Side-chain swaps in a minibinder against a cysteine-rich CPCC domain protein

The target was a cysteine-rich CPCC domain-containing protein from Planococcaceae: MHREKCQCCGYPTLKKRLYDEICMLCDWEDGSFSKYTPEKIDGGPNGDYSLKEARRNFEAHLTMYRKKPKSLNSTLLEKKRMLIKAYSSLSSEENNEEPESAKWERILKLEQSLLLEGWE

The starting design was an 80-residue minibinder: SKYSDEEYEEMIMEAIETLTPKEFYEAAKEMAKNLKEFYAIKRAARDLYKRVRGSLSPRRLARLRQFYQILLLIDALLDL

Backbone model:
């Protein structure tokens, strides 16, 4: 499985950096080198958010936004937490016996669930 | 290819109004059996999104972003 980490949330949600992919966990659009100037307001697809602020918001409430969107209901928040735990298992020394392919199969199913289900 | 870029973009805009995310996922998976067509649609979705994201209503923008993310997910599944 080839994945690259989102600059905002740090999880491997992207197939390819710098191709205008949108992170499904934090909603950050990956079209800039913001990691080199994280304080700078994006001004484009990420509006008046800097990468530094977006990271802080994600740590606080699992989205890049200052206020949690109404569409991000409790069902979707739980799906994000499950997905974060699944991504974390990729680097966990405690879960060394599970094959990496099985971890990715679980991750991809959780990604499908987050994108396709729970929306009201 | 079967369709012009503009025709793929019209199909995508119709889909965000008429299909659920799950229906779009299943339709796009079926289209991914022809990789040339799948990547044409994915490119059209990316180009469309970049062009119209500043002018769409919040609802339509959220739907277009979601459908673009569904195509990205399918592309990742094709790597397995």
């Amino acid at each position: 499985m080839h994945r690259e980490k989102c600059q905002c949330c740090g999880y491997p949600t992207l197939k390819k950096r710098l191709y205008d992919e949108i992170c499904m966990l934090c909603d950050w659009e990956d079209g800039s080198f913001s990691k080199y100037t994280p304080e700078k307001i994006d001004g484009g697809p990420n509006g008046d958010y800097s990468l530094k602020e977006a990271r802080r918001n994600f740590e606080a409430h699992l989205t890049m936004y200052r206020k949690k969107p109404k569409s991000l209901n409790s069902t979707l928040l739980e799906k994000k937490r499950m997905l974060i735990k699944a991504y974390s298992s990729l680097s966990s020394e405690e879960n060394n016996e599970e094959p990496e392919s099985a971890k990715w199969e679980r991750i991809l199913k959780l990604e499908q669930s987050l994108l396709l289900e729970g929306w009201e | 290819s079967k369709y012009s870029d503009e025709e793929y973009e019209e199909m995508i805009m119709e889909a965000i109004e008429t299909l659920t995310p799950k229906e779009f996922y299943e339709a796009a998976k079926e289209m991914a059996k022809n990789l040339k067509e799948f990547y044409a649609i994915k490119r059209a979705a990316r180009d469309l999104y970049k062009r119209v994201r500043g002018s769409l209503s919040p609802r339509r923008l959220a739907r277009l972003r979601q459908f673009y993310q569904i195509l990205l997910l399918i592309d990742a599944l094709l790597d397995l």

The site had an acidic side, where target Asp20, Asp27 and Glu29 lay around Ile22, and a helical side bearing target Leu108, Gln112, Leu115 and Leu116. The binder faced the acids with Arg46, Lys50 and Arg53 from its third helix and Arg65 from its fourth. That fourth helix also ran along the target leucines, joined by Pro21 and Tyr25 from the second.

All structures and outcomes here were computed with a structural model, and are plausible but unverified predictions. Each step made one or more swaps in the best binder so far, called the template.

The first step combined Pro21 to Ser, Ile70 to Arg, Leu73 to His and Leu77 to Ile, and predicted binding was weaker. All four original residues had rested against the target's helical side. Arg70 and His73 found hydrogen bonds to the target's Leu115 backbone and Glu111, respectively, but binder Gln66 lost its own bond to Leu115. Polar groups may have suited this leucine-rich surface poorly, though no swap could be blamed alone.

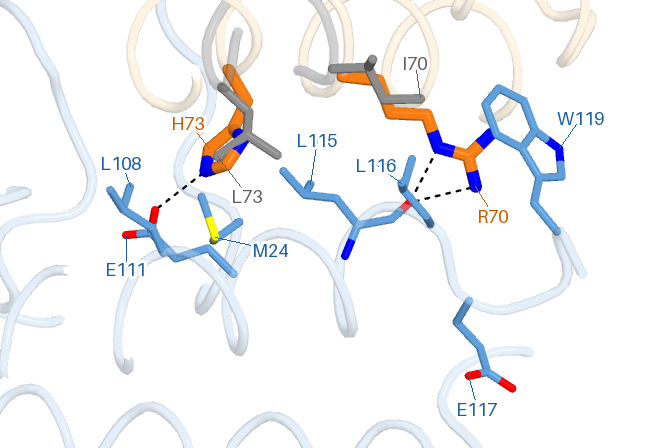
Leu73 to His and Ile70 to Arg near target Glu111, Leu115 and Leu116, with old side chains gray, new ones orange and target residues blue. These views use one predicted model apiece and draw its polar contacts as dashes; the text counts only contacts that most of the models share.

Arg53 to Tyr with Gln69 to Phe was predicted to be very harmful. Tyr53 lay against target Tyr65 and gave up the salt bridge to target Glu29. In the fourth helix, Phe69 added contact with target Cys23 and Met24, but its ring could not replace glutamine's hydrogen bond to the target's Ile22 backbone.

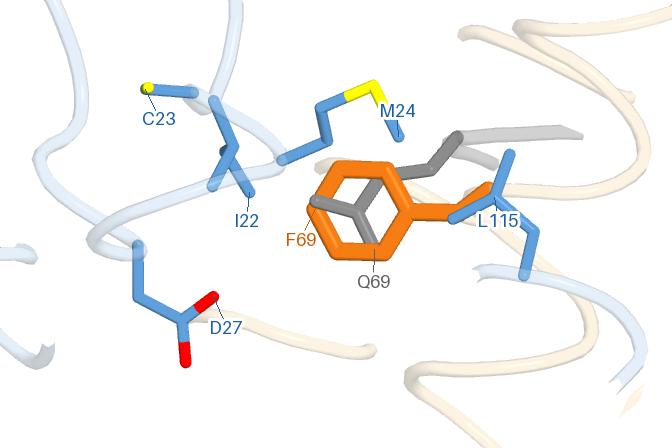
Gln69 to Phe beside target Ile22, Cys23, Met24 and Leu115.

With Arg65 to Ala and Asp79 to Gly, predicted binding was much weaker. Arg65 had covered target Ile22 while pairing with target Asp27 and Glu29, whereas alanine only grazed Ile22. Gly79 lost the salt bridge to target Lys15, so charge pairs disappeared at both ends of the fourth helix's contact face.

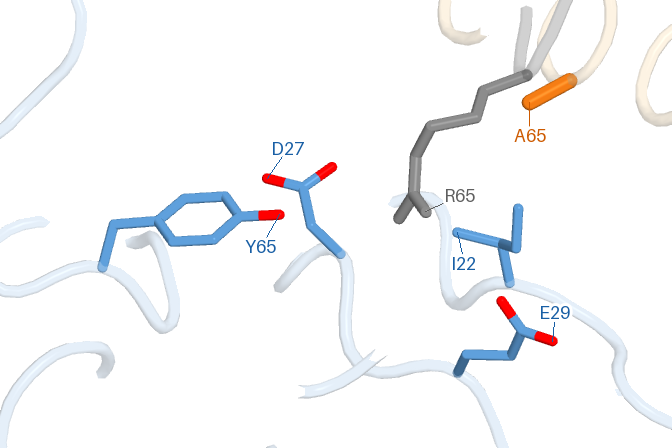
Arg65 to Ala near target Ile22, Asp27 and Glu29.

Arg65 to Trp, made alone, was predicted to be strongly harmful. The variant could not be placed reliably on the target, leaving its contacts unknown. A bulky, neutral ring was presumably a poor substitute for a flexible cation between acids.

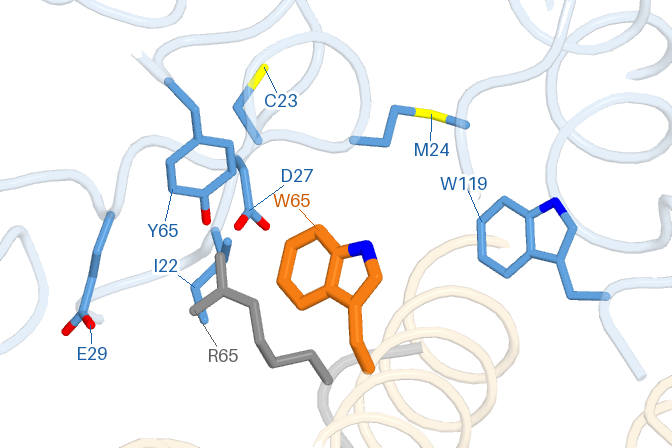
Arg65 to Trp with target Ile22, Asp27, Glu29 and Tyr65.

Gln66 to Arg, in the fourth helix, gave stronger predicted binding and became the template. Arginine kept the hydrogen bond to the target's Leu115 backbone, added one to its Glu117 backbone, and lay against its Leu115 and Trp119. Binder Phe67 and the backbone of binder Leu19 also engaged that tryptophan. The gain probably came from drawing the target's C-terminal tail into the interface.

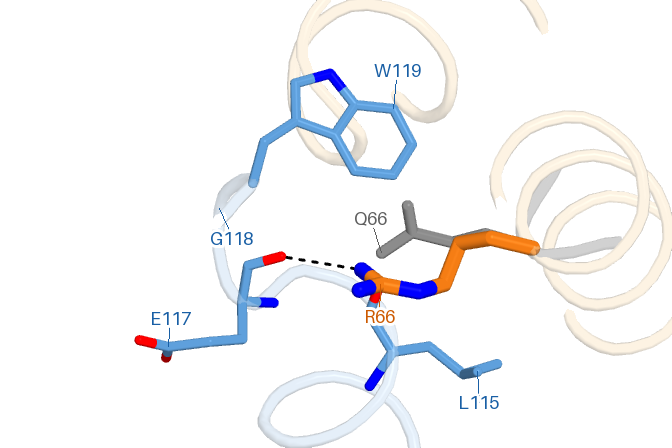
Gln66 to Arg beside target Leu115, Glu117 and Trp119.

Arg46 to Phe, Arg53 to Ile, Arg65 to Phe and Tyr68 to Lys together made predicted binding far weaker. No dependable arrangement of the complex emerged. The arginines had paired with target Asp20, Asp27 and Glu29, and Tyr68 had bonded to the Asp20 backbone, so the likely cause was a broad loss of partners for the acidic side.

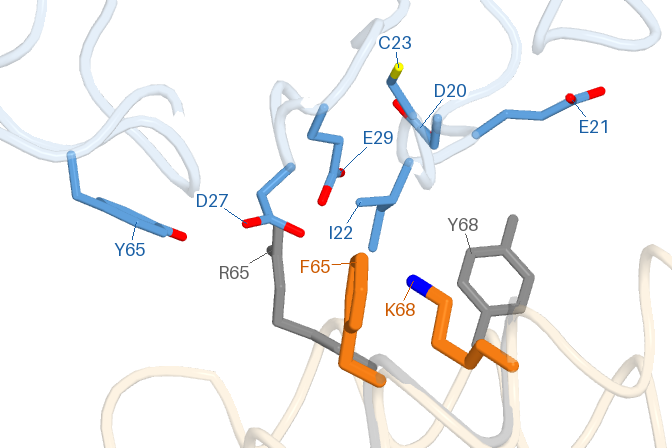
Arg65 to Phe and Tyr68 to Lys with target Asp20, Ile22, Asp27 and Glu29.

The single swap Gln69 to Tyr was predicted to be harmful. Glutamine had hydrogen-bonded to the target backbone at Ile22 and Cys23. Tyrosine kept the Cys23 bond and reached target Asp27, but lost the Ile22 bond, while binder Leu19 and Pro21 lost contacts with the tail. The slimmer amide seemed to fit this stretch of backbone better than a ring.

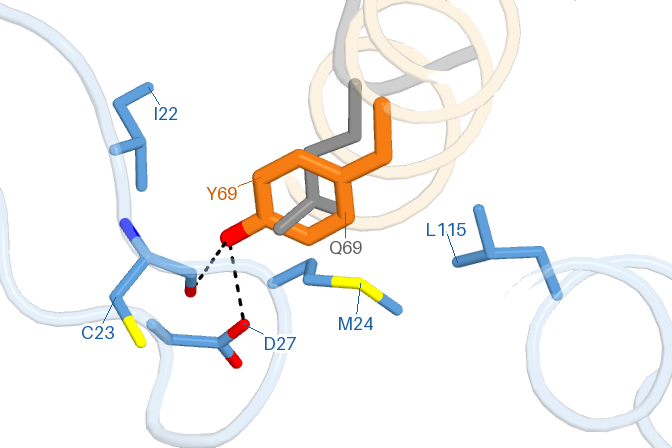
Gln69 to Tyr near target Ile22, Cys23, Met24 and Asp27.

Arg63 to Thr, in the fourth helix, was predicted to be harmless, and the template stayed as it was. Arginine had leaned on target Trp119, while threonine found no lasting partner. That contact was either dispensable or offset by gains elsewhere, such as binder Ile70 meeting target Leu115.

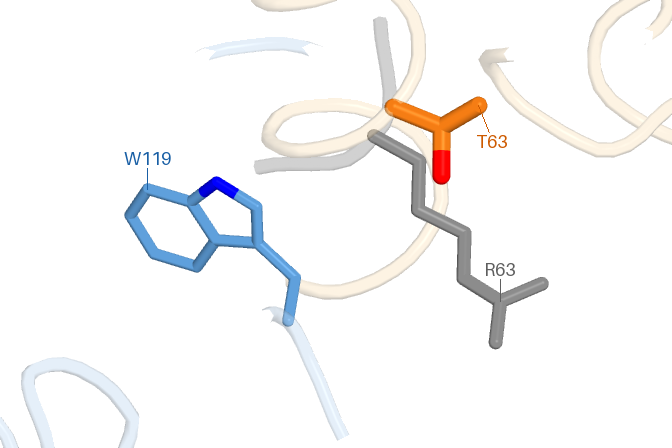
Arg63 to Thr beside target Trp119.

Thr20 to Met, in the loop before the second helix, left predicted binding about the same and was not kept. Threonine had only brushed target Trp119, whereas methionine settled against both it and target Gly118. More contact with the tail was evidently not enough in itself.

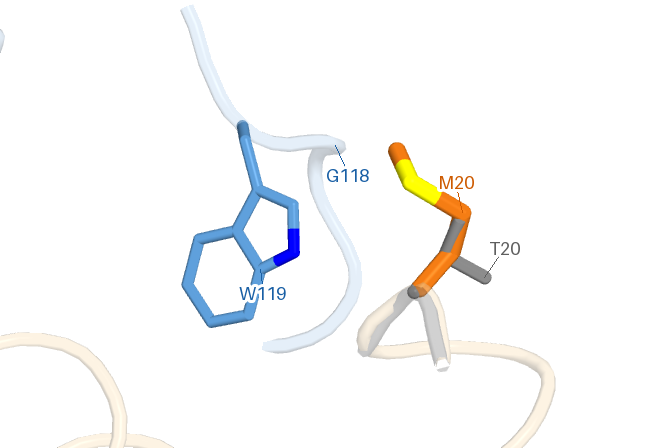
Thr20 to Met near target Gly118 and Trp119.

Leu19 to Ala with Arg66 to Trp was predicted to be helpful, and both swaps entered the template. Trp66 kept the bond to the target's Leu115 backbone and the contact with its Trp119, but lost the bond to its Glu117. Ala19 let go of the tail. Farther away, binder Arg46, Ala76 and Asp79 gained packing against target Tyr19, Leu108 and Met1, respectively. These mixed changes did not clearly explain the gain.

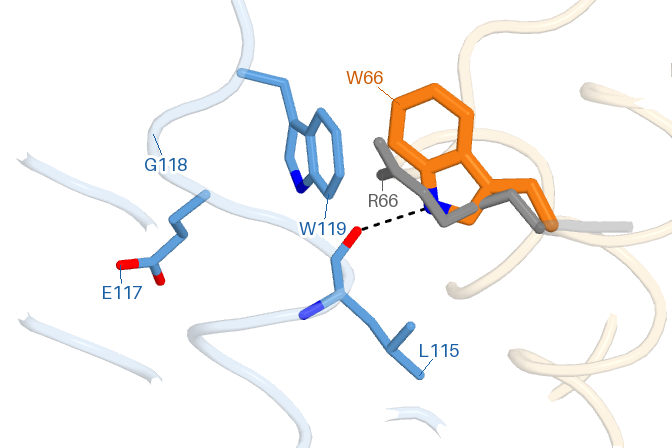
Arg66 to Trp beside target Leu115, Glu117 and Trp119.

The next step joined Arg46 to Val, Tyr49 to Met, Lys50 to His and Ile70 to Phe, and predicted binding was much weaker. Val46 and His50 still touched target Asp20 but formed no salt bridges with it. Met49 lost tyrosine's hydrogen bond to target Glu29, although His50 supplied one, and Phe70 met target Leu115 in place of Leu116. Loss of positive charge from the third helix was a plausible cause.

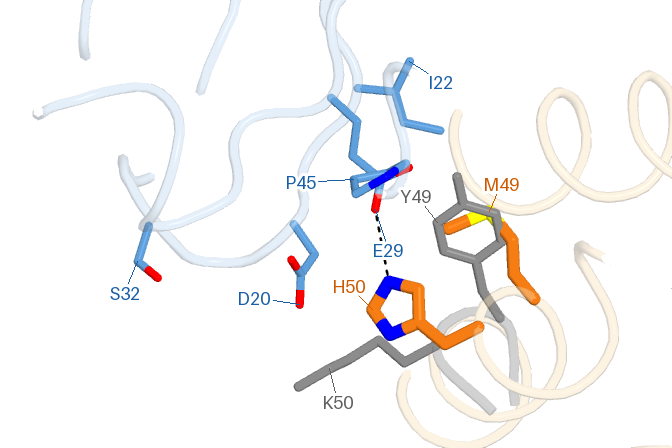
Tyr49 to Met and Lys50 to His near target Asp20, Ile22 and Glu29.

Lys22 to Leu, Arg65 to Lys, Tyr68 to Phe and Leu72 to Ile were predicted to be very harmful as a set. Contacts at binder positions 22 and 72 hardly changed. Lys65 still paired with target Asp27 but missed its backbone and target Glu29, and Phe68 lost both the bond to the target's Asp20 backbone and contact with its Ile22. This suggested that arginine's forked head and tyrosine's hydroxyl mattered beyond simple charge and shape.

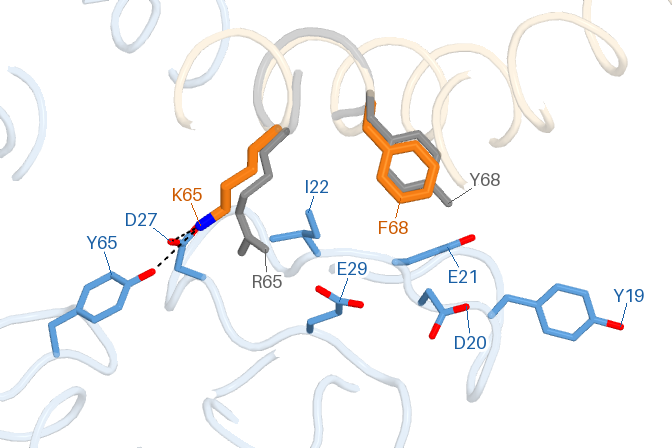
Arg65 to Lys and Tyr68 to Phe near target Asp20, Ile22, Asp27 and Glu29.

Arg65 to Lys and Tyr68 to Phe then appeared with Leu72 to Lys and Asp75 to Leu, and predicted binding was again far weaker. The binder shifted on the target. Lys72 formed a salt bridge with target Glu21, but Lys65 still missed target Glu29, Phe68 had no stable partner, and Leu75 gave up the pairing with target Lys15.

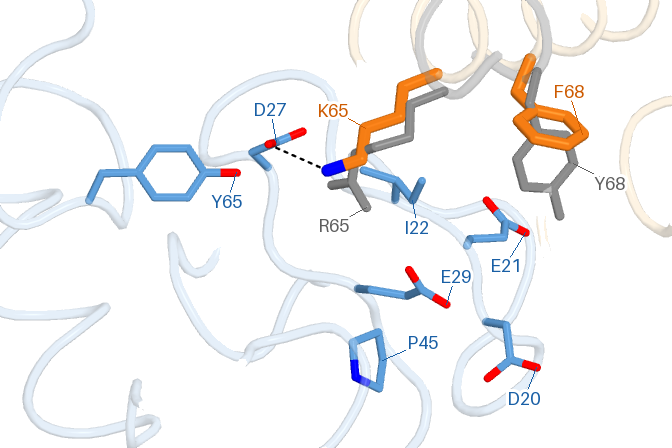
Arg65 to Lys and Tyr68 to Phe with target Asp20, Glu21, Asp27 and Glu29.

Ala76 to Ile, late in the fourth helix, weakened predicted binding. Alanine had sat against target Leu108, while isoleucine met target Arg3 and Lys15 instead. Binder Asp79 and Leu80 lost their respective contacts with target Met1 and Trp104, as though the branched side chain had wedged this end of the binder away.

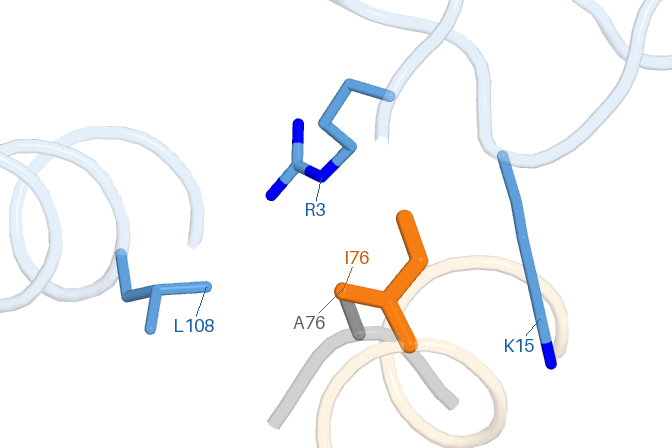
Ala76 to Ile among target Arg3, Lys15 and Leu108.

Arg53 to His with Leu73 to Phe was predicted to be harmful. Phe73 kept leucine's contacts with target Gln112 and Leu115 and added Glu111. His53 stayed against target Pro45 but lost the salt bridge to target Glu29, and binder Arg46 and Tyr49 also shed contacts. A shorter, mostly neutral histidine may have loosened the third helix's hold.

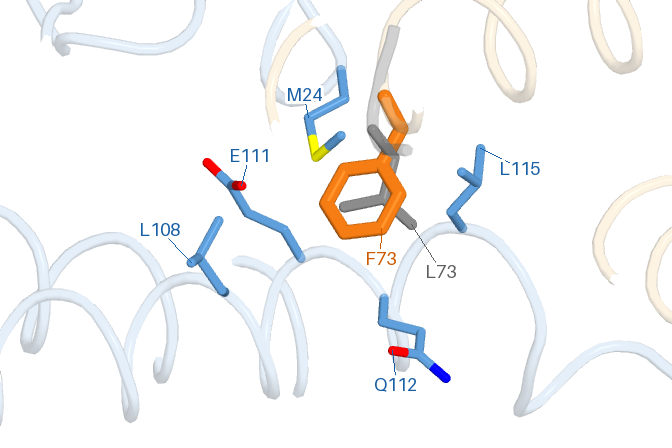
Leu73 to Phe beside target Glu111, Gln112 and Leu115.

After Tyr25 to Phe, in the second helix, predicted binding was much weaker. The ring still lay against target Leu116 and touched target Gln112, but could no longer hydrogen-bond to that glutamine. Since only a hydroxyl had been removed, this bond was the likeliest reason for the large effect.

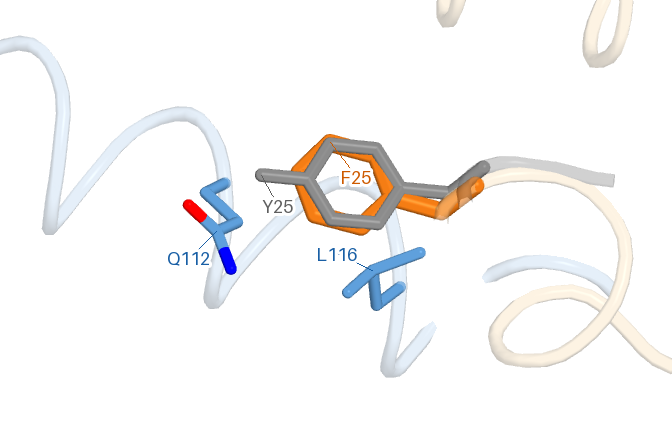
Tyr25 to Phe near target Gln112 and Leu116.

Trp66 to Gln, Phe67 to Ala, Leu72 to Ala and Leu77 to Glu were together predicted to be helpful, and all were carried forward. Gln66 bonded to the target backbone at Leu115, Gly118 and Glu120. Target Trp119 now rested against binder Ala67 and Ile16 and bonded to the backbone of binder Ala19, perhaps using room left by the phenylalanine. Glu77 traded contact with target Leu108 for a hydrogen bond to target Gln112, while Ala72 no longer reached target Glu21. The credit could not be divided among the swaps.

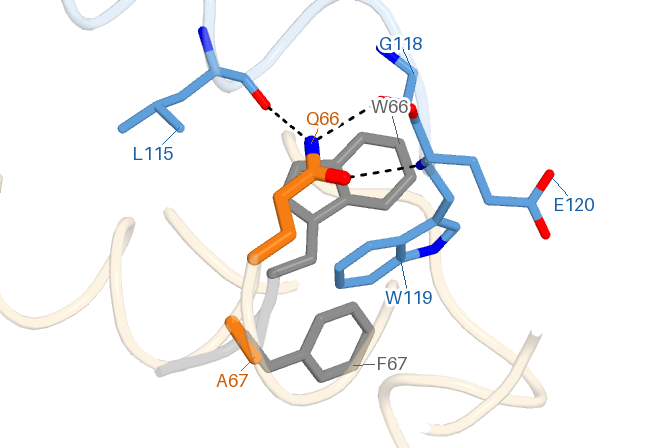
Trp66 to Gln and Phe67 to Ala near target Leu115, Gly118, Trp119 and Glu120.

Ile16 to Val with Gln66 to Lys made little difference to predicted binding, so the template was retained. Val16, in the first helix, still touched target Trp119. Lys66 lost the bond to the target's Glu120 backbone but kept those at Leu115 and Gly118, apparently holding the tail about as well.

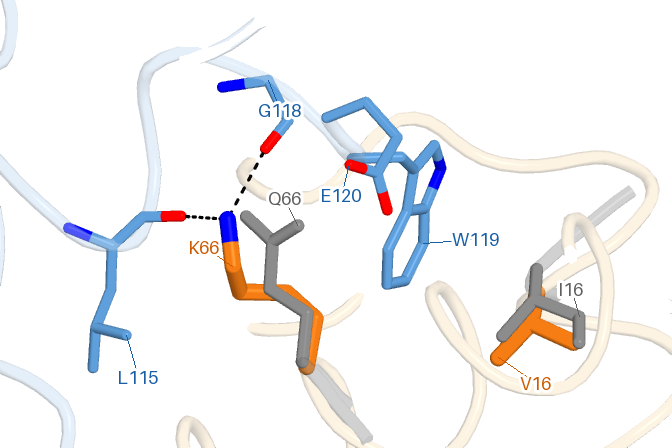
Gln66 to Lys and Ile16 to Val with target Leu115, Gly118, Trp119 and Glu120.

Ala19 to Leu, Arg53 to Leu, Arg63 to Ala and Leu80 to Ile gave weaker predicted binding. Binder positions 19 and 63 kept their contacts with target Trp119, and Ile80 met target Leu108 in place of Trp104 and Glu105. Leu53 lost the salt bridge to target Glu29, and binder Arg46 and Tyr49 lost contacts as they had with His53. That repetition pointed to position 53 without isolating it.

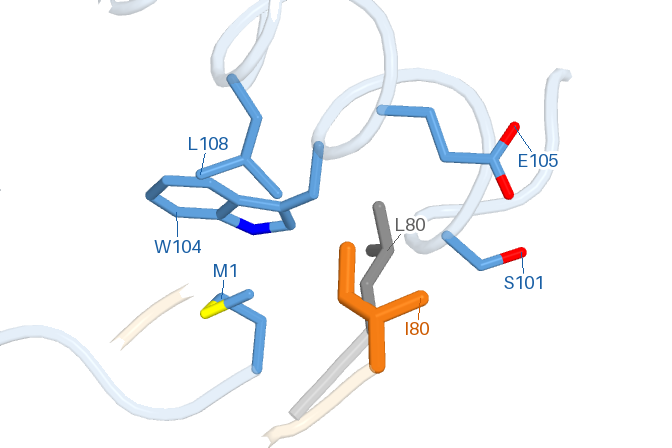
Leu80 to Ile near target Met1, Trp104, Glu105 and Leu108.

The best design overall differed from the start by Leu19 to Ala, Phe67 to Ala, Leu72 to Ala and Leu77 to Glu, with position 66 back at glutamine. Its predicted binding was far stronger than the start's, and its interface was modelled with confidence.

Its sequence was: SKYSDEEYEEMIMEAIETATPKEFYEAAKEMAKNLKEFYAIKRAARDLYKRVRGSLSPRRLARLRQAYQILALIDAELDL

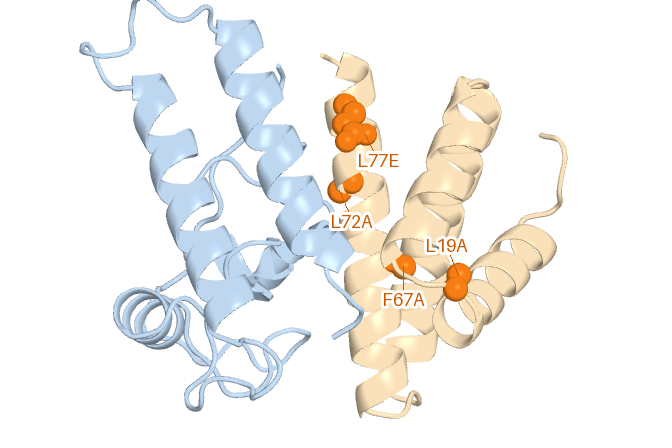
The whole final complex, with the target pale blue, the binder pale orange and side chains that differ from the start as orange spheres.

On the target's acidic side, the predictions favored long, positive side chains. The clearest case was binder Arg65, spanning target Asp27 and Glu29: every variant that replaced it fared much worse, even those with lysine. Binder Arg46, Lys50 and Arg53, the hydrogen-bonding Tyr49 and Tyr68, and Asp75 and Asp79 opposite target Lys15 also appeared worth keeping, though they were changed only in groups. Binder position 69 favored glutamine, bonded to the target backbone, over an aromatic ring.

On the helical side, the predictions favored binder Tyr25 with its hydroxyl on target Gln112 and a small residue at binder position 76, alongside the retained nonpolar Ile70 and Leu73. Binder position 66 accepted several side chains able to bond to the target backbone and touch target Trp119, and the best combination placed glutamine there with Ala67 and Glu77. The changes to avoid were removing positive charge opposite the acids, stripping bonded hydroxyls, and adding bulk at binder positions 69 or 76, even where the replacement made new contacts.